The target is a VapC family toxin from a type II toxin-antitoxin system of Coriobacteriia: MIYLDTSTCVGLLRGDISVSPATMHSIAPTELGIPVVVESELLIAATQSRDAERNTQIVRQFLLPFDKVPYDSSCCNLHCRIRLHLESVGAPTGTNIIVIAAMAMRHDATLLTCSPDLYRRIPGLKMVECGNDLEESLRLC

The starting design is an 82-residue minibinder: SKKEEEEKIEKEIEKIIEKIDKIVEKLEKSKEPPSEEDYKELKRLDKELKKKDEDEDDKFFVGMSGIARNFAYWLQYKKAAQ

The predicted pose of the binder on its target:
Amino acid sequence: MIYLDTSTCVGLLRGDISVSPATMHSIAPTELGIPVVVESELLIAATQSRDAERNTQIVRQFLLPFDKVPYDSSCCNLHCRIRLHLESVGAPTGTNIIVIAAMAMRHDATLLTCSPDLYRRIPGLKMVECGNDLEESLRLC
Amino acid sequence: SKKEEEEKIEKEIEKIIEKIDKIVEKLEKSKEPPSEEDYKELKRLDKELKKKDEDEDDKFFVGMSGIARNFAYWLQYKKAAQ
């Protein structure tokens, strides 16, 4: 199971990450999950965009095929441990980053991110940097 | 003037978005994989859009990649076919 964070979804939606026709045919949609907080971040950005109504609709259509992973109480012990660890090493980290990491770790998922520095101080997180080719990046997962 | 140049860029962006929308809608209606010609045109339009986006100050969502939209459509289509 592979989770896409906000930076990867943004990279796809902006065209920074290539998806070839061969890649479109080879990817199983059940392998990709979206933490629900990522959906929230994408909708906020679309709502703040120049054409909010159009872009919100496109974000919703883009997210349809992916499993939306809920944030529930099963993640809370990991959330607490991650936050207290980061405080102990003087690495203040935004709440959404900790939530995403806790969800990935709770479900033993590999996080695919274009912004690995945001997560590098979180021990136990399986993480792969998303480059400019989605298929190559997914193979590293 | 800066105002006239900004209005020109916005009109160019809108034209690119209209071309992307046409191809994406065509591909969704045909229910067939993109041809090499359609894929190359989407890739070209995505590049043009990104270039215009980098000329703007603050714009996460100047427009949406036609390739990313088509990718999500094909994931939906494959999921339904299983």

The binder meets the target mainly through its third helix and the loop before it. The helix lies along a largely hydrophobic surface that includes target Val19, Met24, Ile27, Phe62 and Pro65, while the loop covers target Leu13, Ala45 and Ile58. Charged target residues, including Asp16, Arg50, Arg54 and Asp67, offer salt bridges.

All structures and outcomes here come from computed predictions of the interface, not from measurements. Each mutant is made from, and compared with, the best design so far, called the template. Residues belong to the binder unless identified as the target's.

## Mutant 1: E56G

E56G is predicted to be tolerated, with binding about unchanged. Glu56, in the second helix, forms a salt bridge with target Arg50, whereas glycine makes no lasting contact. The bridge therefore seems to contribute little. The starting design remains the template.

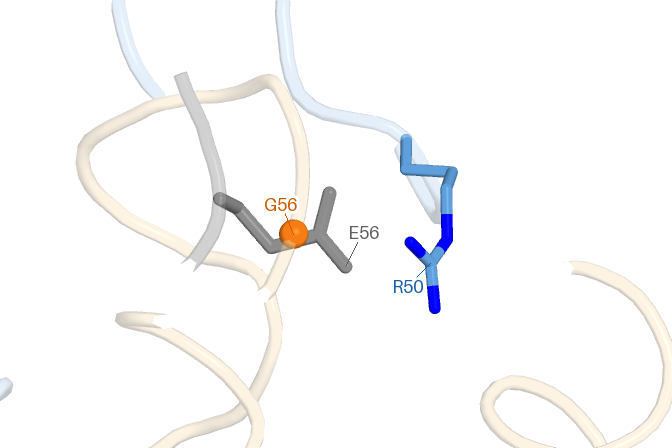
E56G beside target Arg50, with the old side chain gray, the new one orange and target residues blue, as in all close-ups. Throughout, dashed lines are the polar contacts of just the one model drawn; the description keeps to bonds found in a majority of the models.

## Mutant 2: P34G, I67F, A72H

With P34G, I67F and A72H, computed binding goes down sharply. In the template, Pro34 rests against target Met24, Ile67 against target Val19, and Ala72 against target Phe62 and Pro65. The mutant cannot be placed reliably. Larger side chains may crowd the helix face, and glycine may loosen the loop at position 34.

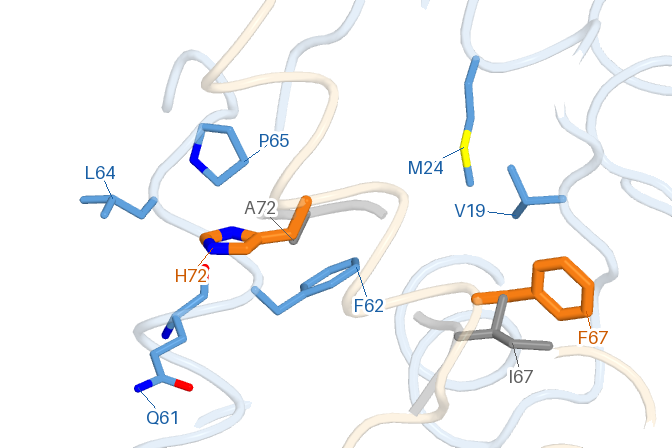
A72H and I67F among target Val19, Met24, Phe62 and Pro65.

## Mutant 3: P34L, L75M, K79F

Predicted affinity is lower after P34L, L75M and K79F. Leu75 normally sits among target Ile27, Pro29, Pro65 and Phe66. Lys79 pairs with target Asp67 and hydrogen-bonds to the backbone of target Pro65, neither of which a phenylalanine side chain can do. That loss is a plausible cause, but the mutant's binding position is uncertain and the other changes may contribute.

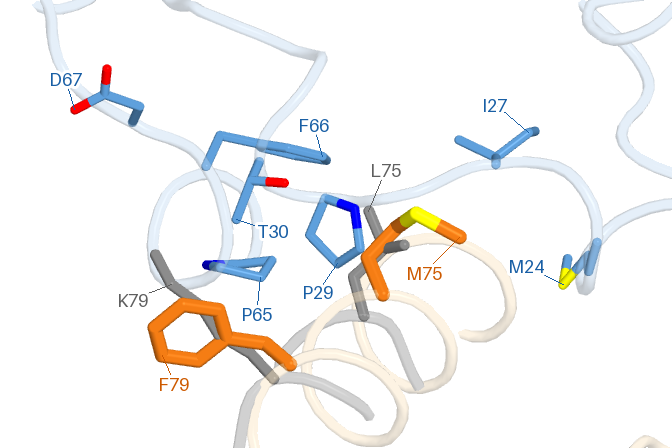
L75M and K79F near target Ile27, Pro29, Pro65, Phe66 and Asp67.

## Mutant 4: D21W, R69D, Q76V

The combination of D21W, R69D and Q76V is predicted to be severely damaging. It removes Asp21, a salt-bridge partner of target Arg54, and shortens the side chains that reach target Ile58 and Leu64. Replacing Arg69 might relieve repulsion from target Arg54, but any such benefit is outweighed. No dependable complex emerges to show why.

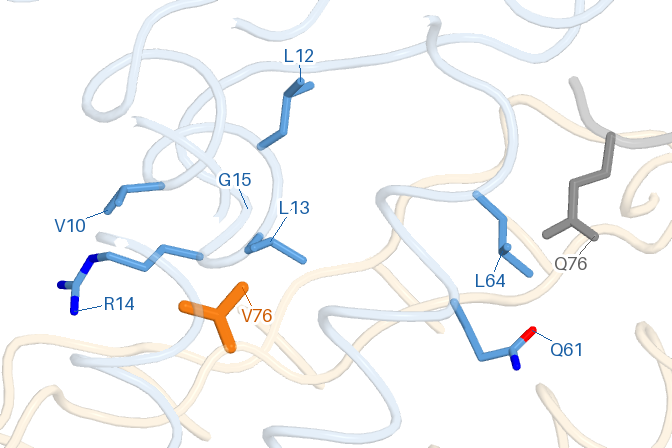
Q76V, with the mutant laid onto the template's pose, and target residues including Leu13, Gln61 and Leu64.

## Mutant 5: Y39S, N70I, A72W

A binder carrying Y39S, N70I and A72W is less likely to bind, by the model. Tyr39, in the second helix, covers target Val19, Ser20 and Pro21, while Asn70 only grazes target Met24. The new contacts are unresolved, but serine is probably too small to replace the ring, and tryptophan may be too large for alanine's place.

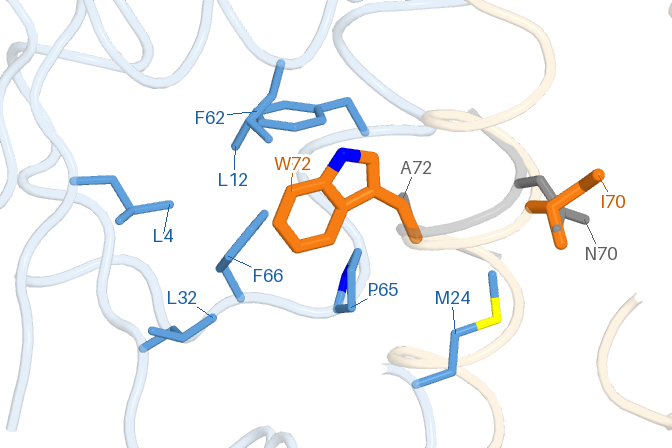
A72W and N70I with target Leu12, Met24, Phe62 and Pro65.

## Mutant 6: P33V, V62I, M64Y

P33V, V62I and M64Y make the modelled interaction stronger. All lie in loops. Val33 retains contact with target His25 and adds target Pro21, and Ile62 reaches target Ala45 and Ala46. Tyr64 lies against target Arg54, Asn55 and Ile58 and hydrogen-bonds to target Asp51; a ring with a polar tip plausibly suits this mixed surface. Nearby, Glu14 replaces Asp21 as the partner of target Arg54. The credit cannot be divided, and all three changes enter the template.

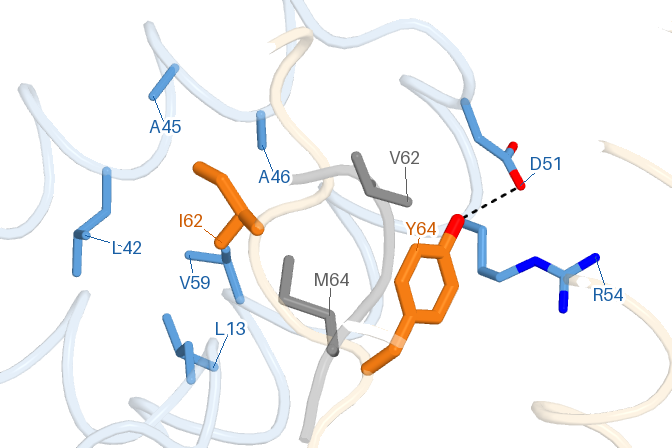
M64Y and V62I near target Leu13, Ala45, Ala46, Asp51 and Arg54.

## Mutant 7: D53E, Y64H, Q76R

Computed binding goes down with D53E, Y64H and Q76R. His64 hydrogen-bonds to target Asn55 but lacks tyrosine's contacts with target Asp51 and Ile58. Glu53 has no stable partner, and Arg76 gains a hydrogen bond to the backbone of target Gln61. The smaller ring at position 64 may cost more than the new bonds repay.

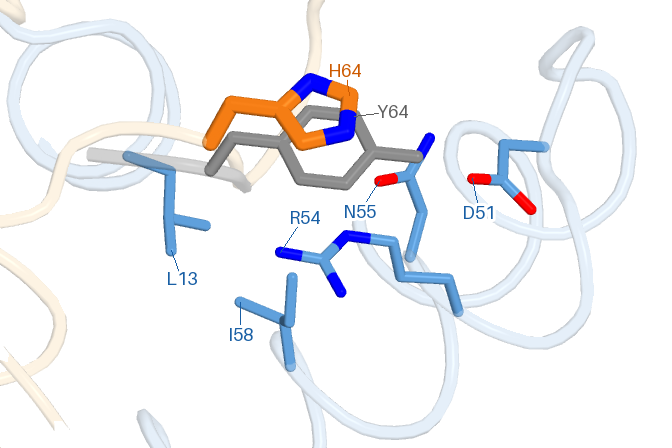
Y64H among target Leu13, Asp51, Arg54, Asn55 and Ile58.

## Mutant 8: P34R

P34R alone lowers predicted affinity. Proline lies against target Met24, whereas the arginine mutant has no well-defined placement. A compact, nonpolar ring probably suits that surface and steadies the loop, which would also fit the earlier mutants containing glycine or leucine here.

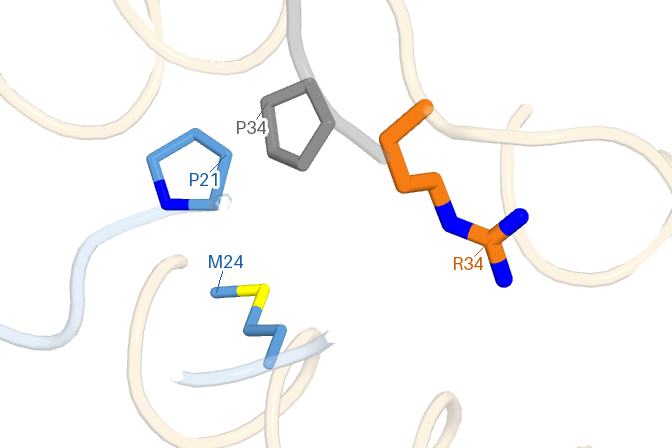
P34R beside target Pro21 and Met24.

## Mutant 9: E6D, Y39S, Q76K

The modelled interaction gets weaker with E6D, Y39S and Q76K. Shortening Glu6 removes its salt bridge to target Arg50. Ser39 still touches target Pro21 but no longer covers target Val19 and Ser20. Lys76 preserves the contact with target Leu64, so the visible losses point toward the shortened side chains, without separating them.

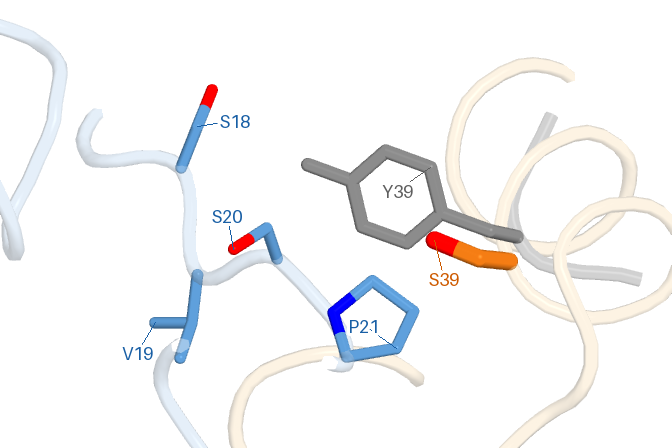
Y39S beside target Ser18, Val19, Ser20 and Pro21.

## Mutant 10: D53Y, D58F, F71L

Together, D53Y, D58F and F71L are predicted to be advantageous. Phe58 gives the loop a new contact with target Arg50, and aromatic rings often pair well with arginine. Leu71 keeps target Val19 and Met24 while giving up target Ile27 and Leu134. Ala68 now reaches target Phe62, perhaps because the helix settles differently. Tyr53 makes no persistent contact. All three changes are carried forward.

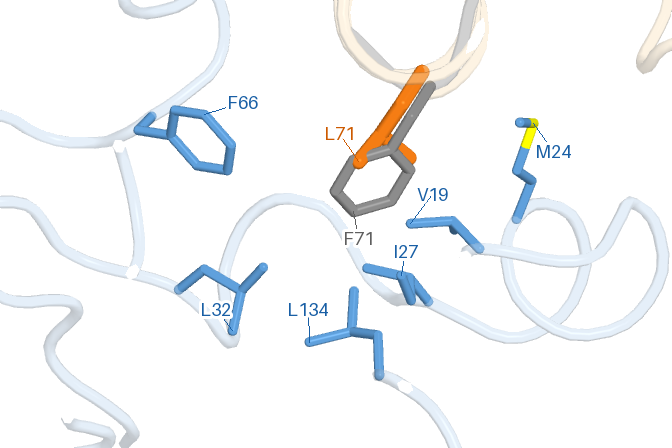
F71L among target Val19, Met24, Ile27 and Leu134.

## Mutant 11: E14D, D46S, A72P

After E14D, D46S and A72P, predicted affinity is much lower. In the template, Glu14 pairs with target Arg54, Asp46 brushes target Gly15, and Ala72 meets target Phe62 and Pro65. Proline lacks the backbone hydrogen that a helix needs and may distort this binding face, although the mutant yields no trustworthy complex to confirm it.

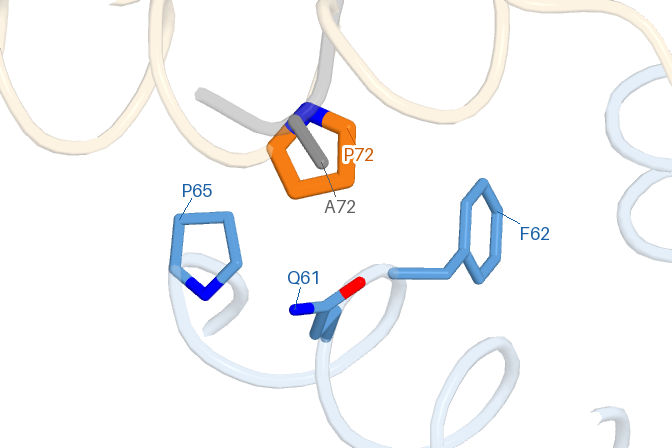
A72P beside target Gln61, Phe62 and Pro65.

## Mutant 12: E28Q

Computed binding goes up with E28Q, which joins the template. The change removes a negative charge from the first helix, but neither side chain has a steady contact with the target. Elsewhere, Glu6 loses its salt bridge to target Arg50. The contacts do not explain the gain.

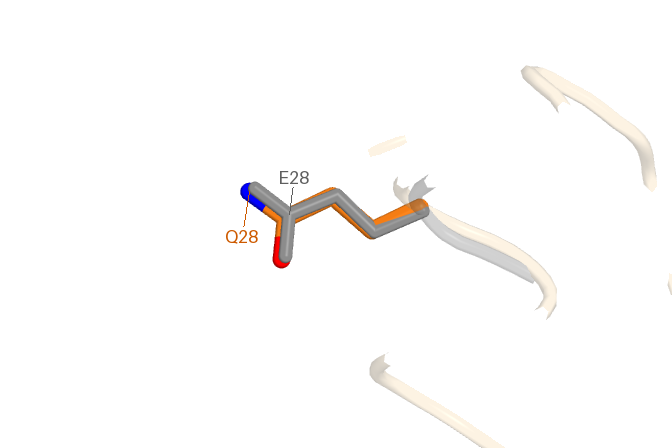
E28Q, with no target residue near enough to draw.

## Mutant 13: P34T, S65Y, R69Y

P34T, S65Y and R69Y leave the design far less likely to bind, by the model. Ser65 normally lies close enough to target Leu13 for their backbones to hydrogen-bond, and Arg69 leans on target Ile58. Bulky rings could obstruct this approach, while the proline against target Pro21 and Met24 is also gone. With the mutant's placement uncertain, these explanations remain tentative.

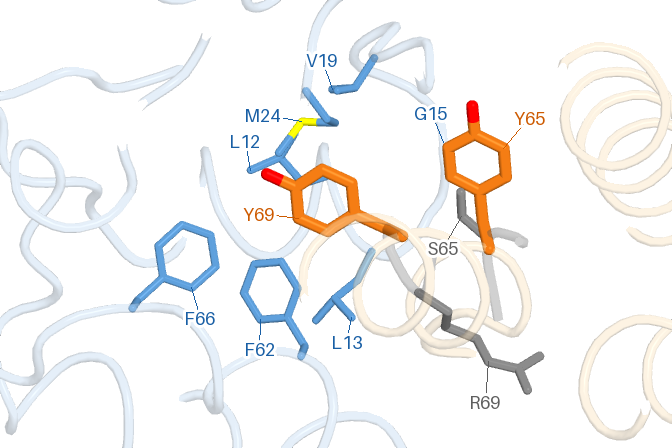
S65Y and R69Y with target Leu12, Leu13, Val19 and Phe62.

## Mutant 14: Y39D, Q76N

With Y39D and Q76N, the modelled interaction gets much weaker. Asp39 loses target Val19 and Ser20 and sets a charge beside the nonpolar target Pro21. Asn76 still meets target Leu64 and Pro65 but lacks the hydrogen bond that Gln76 now makes to the backbone of target Gln61. Both replacements seem too short for their sites.

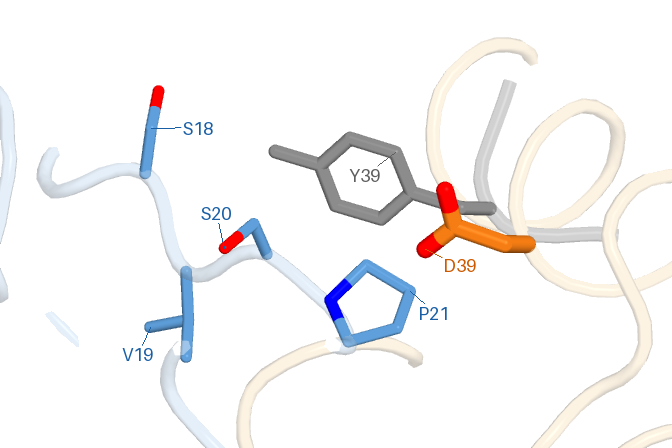
Y39D near target Ser18, Val19, Ser20 and Pro21.

## Mutant 15: L71M, A72Y, Q76W

L71M, A72Y and Q76W are predicted to be highly damaging. All three positions lose their hold on the target, where they had touched residues including Val19, Met24, Phe62 and Leu64. Ile62 and Ser65 lose packing too. Such widespread losses suggest that the large rings displace the third helix.

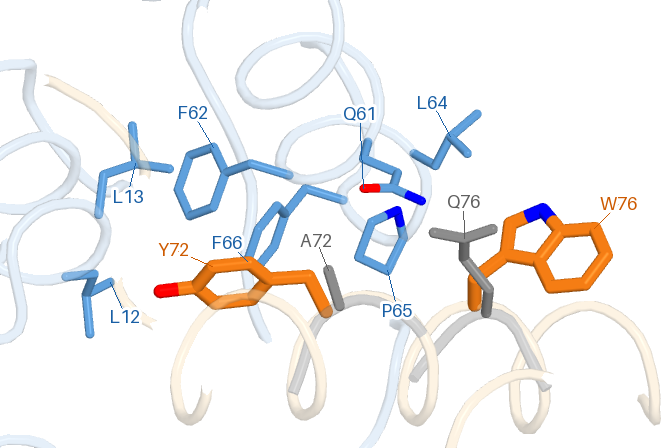
Q76W and A72Y with target Gln61, Phe62, Leu64 and Pro65.

## Mutant 16: I17K, F60G

Predicted affinity is higher with I17K and F60G, and both are kept. Phe60 only skims target Ala45, Gln48 and Ser49 in the template, so little packing is sacrificed, and glycine may let the loop relax. Ile17 lay against target Arg54, where lysine now brings a like charge. The contacts alone do not account for the improvement.

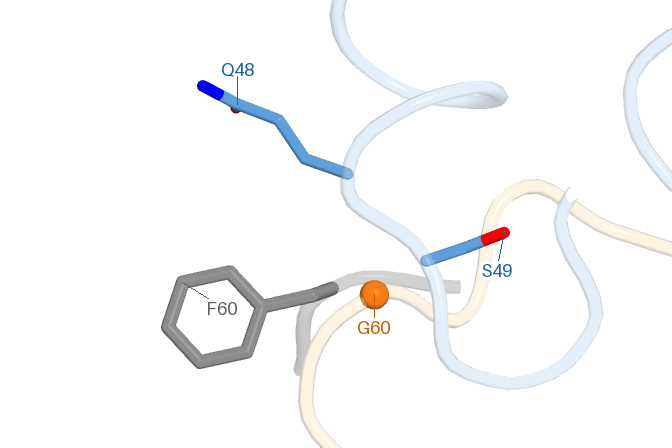
F60G beside target Gln48 and Ser49.

## Mutant 17: E56L, G63P, R69Q

E56L, G63P and R69Q make the design more likely to bind, by the model. Pro63 rests on target Leu13 and Asn55, where glycine made only glancing contacts, and Phe61 shifts onto target Ala45, Ala46 and Val59. Proline may hold the loop in a useful shape. Gln69 keeps target Ile58 without arginine's charge, Leu56 stays out of contact, and Ala68 loses target Leu12 and Leu13. The changes pass into the template as a group.

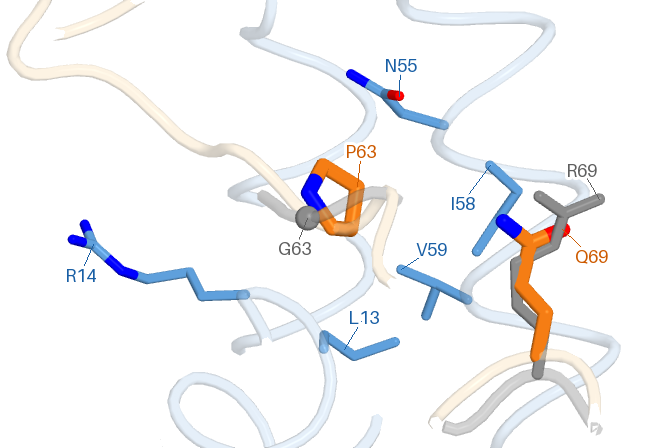
G63P and R69Q among target Leu13, Asn55, Ile58 and Val59.

## Mutant 18: Y39F, L71V

Y39F and L71V send computed binding steeply down. Both conservative replacements keep their target neighbours, and Phe39 even adds target Met24, so local contacts explain little. Farther away, Glu14 loses its bridge to target Arg54, and Tyr64 its backbone hydrogen bond to target Leu13. The missing hydroxyl or the shorter, branched valine may shift how the binder sits.

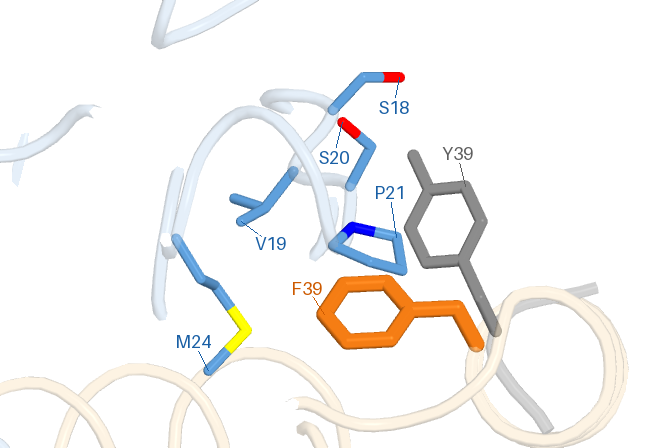
Y39F with target Val19, Ser20, Pro21 and Met24.

## Mutant 19: D46A

The single change D46A makes the modelled interaction far weaker. Asp46, in the second helix, makes only slight contact with target Gly15, as alanine does with target Arg14. The bridge from Glu14 to target Arg54 also disappears. The aspartate's charge may act at a distance, but its direct contacts cannot explain so large an effect. The template keeps Asp46.

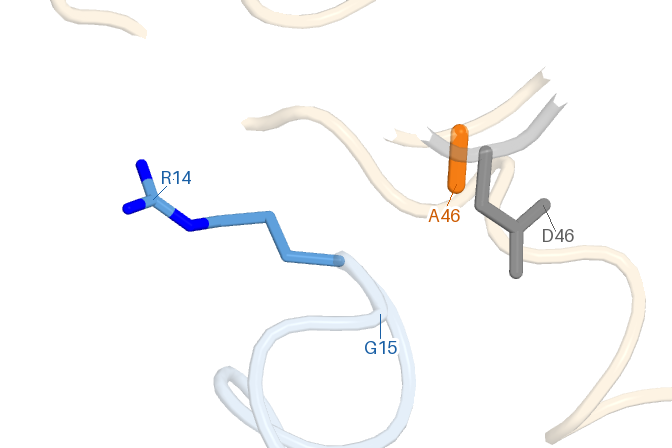
D46A beside target Arg14 and Gly15.

## The resulting design

The best design overall is mutant 17: SKKEEEEKIEKEIEKIKEKIDKIVEKLQKSKEVPSEEDYKELKRLDKELKKKYEDLDFKGFIPYSGIAQNLAYWLQYKKAAQ

It carries I17K, E28Q, P33V, D53Y, E56L, D58F, F60G, V62I, G63P, M64Y, R69Q and F71L. Its predicted binding is far stronger than that of the starting design, and its interface is modelled with confidence.

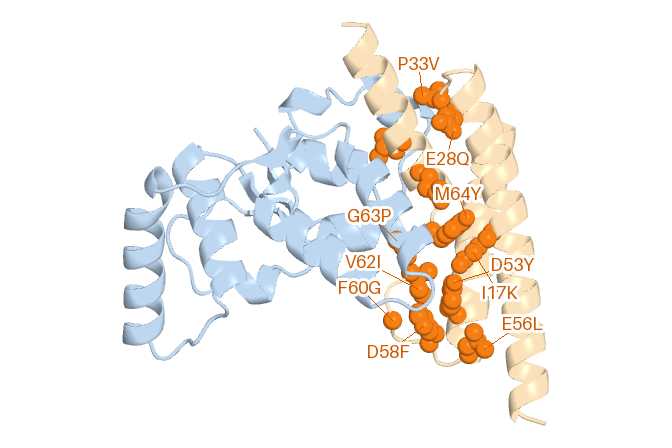
The final complex, with the target pale blue, the binder pale orange and side chains that differ from the start as orange spheres.

## What the target wants

The predictions favor a closely fitted loop before the third helix. Aromatic side chains suit it at Phe58, against target Arg50; at Phe61, against target Ala45, Ala46 and Val59; and at Tyr64, against target Arg54 and Ile58. Compact Pro63 and Ser65 meet target Leu13, whose backbone hydrogen-bonds to the loop. Around this region, Glu10, Glu14, Lys17 and Asp21 supply charges complementary to target Arg50, Asp51 and Arg54.

Along the third helix, the favored pattern is aliphatic side chains at Ile67, Leu71 and Leu75, a small one at Ala72, and hydrogen-bond donors at Trp74, Gln76, Lys78 and Lys79 that reach the target's backbone. Pro34 and Tyr39 add rings against the target stretch from Val19 to Met24.

The clearest changes to avoid are P34R and D46A, each predicted to be damaging alone. The predictions also disfavor bulk or proline at position 72 and replacement of Tyr39 or Gln76, although that evidence comes only from mutants with several changes.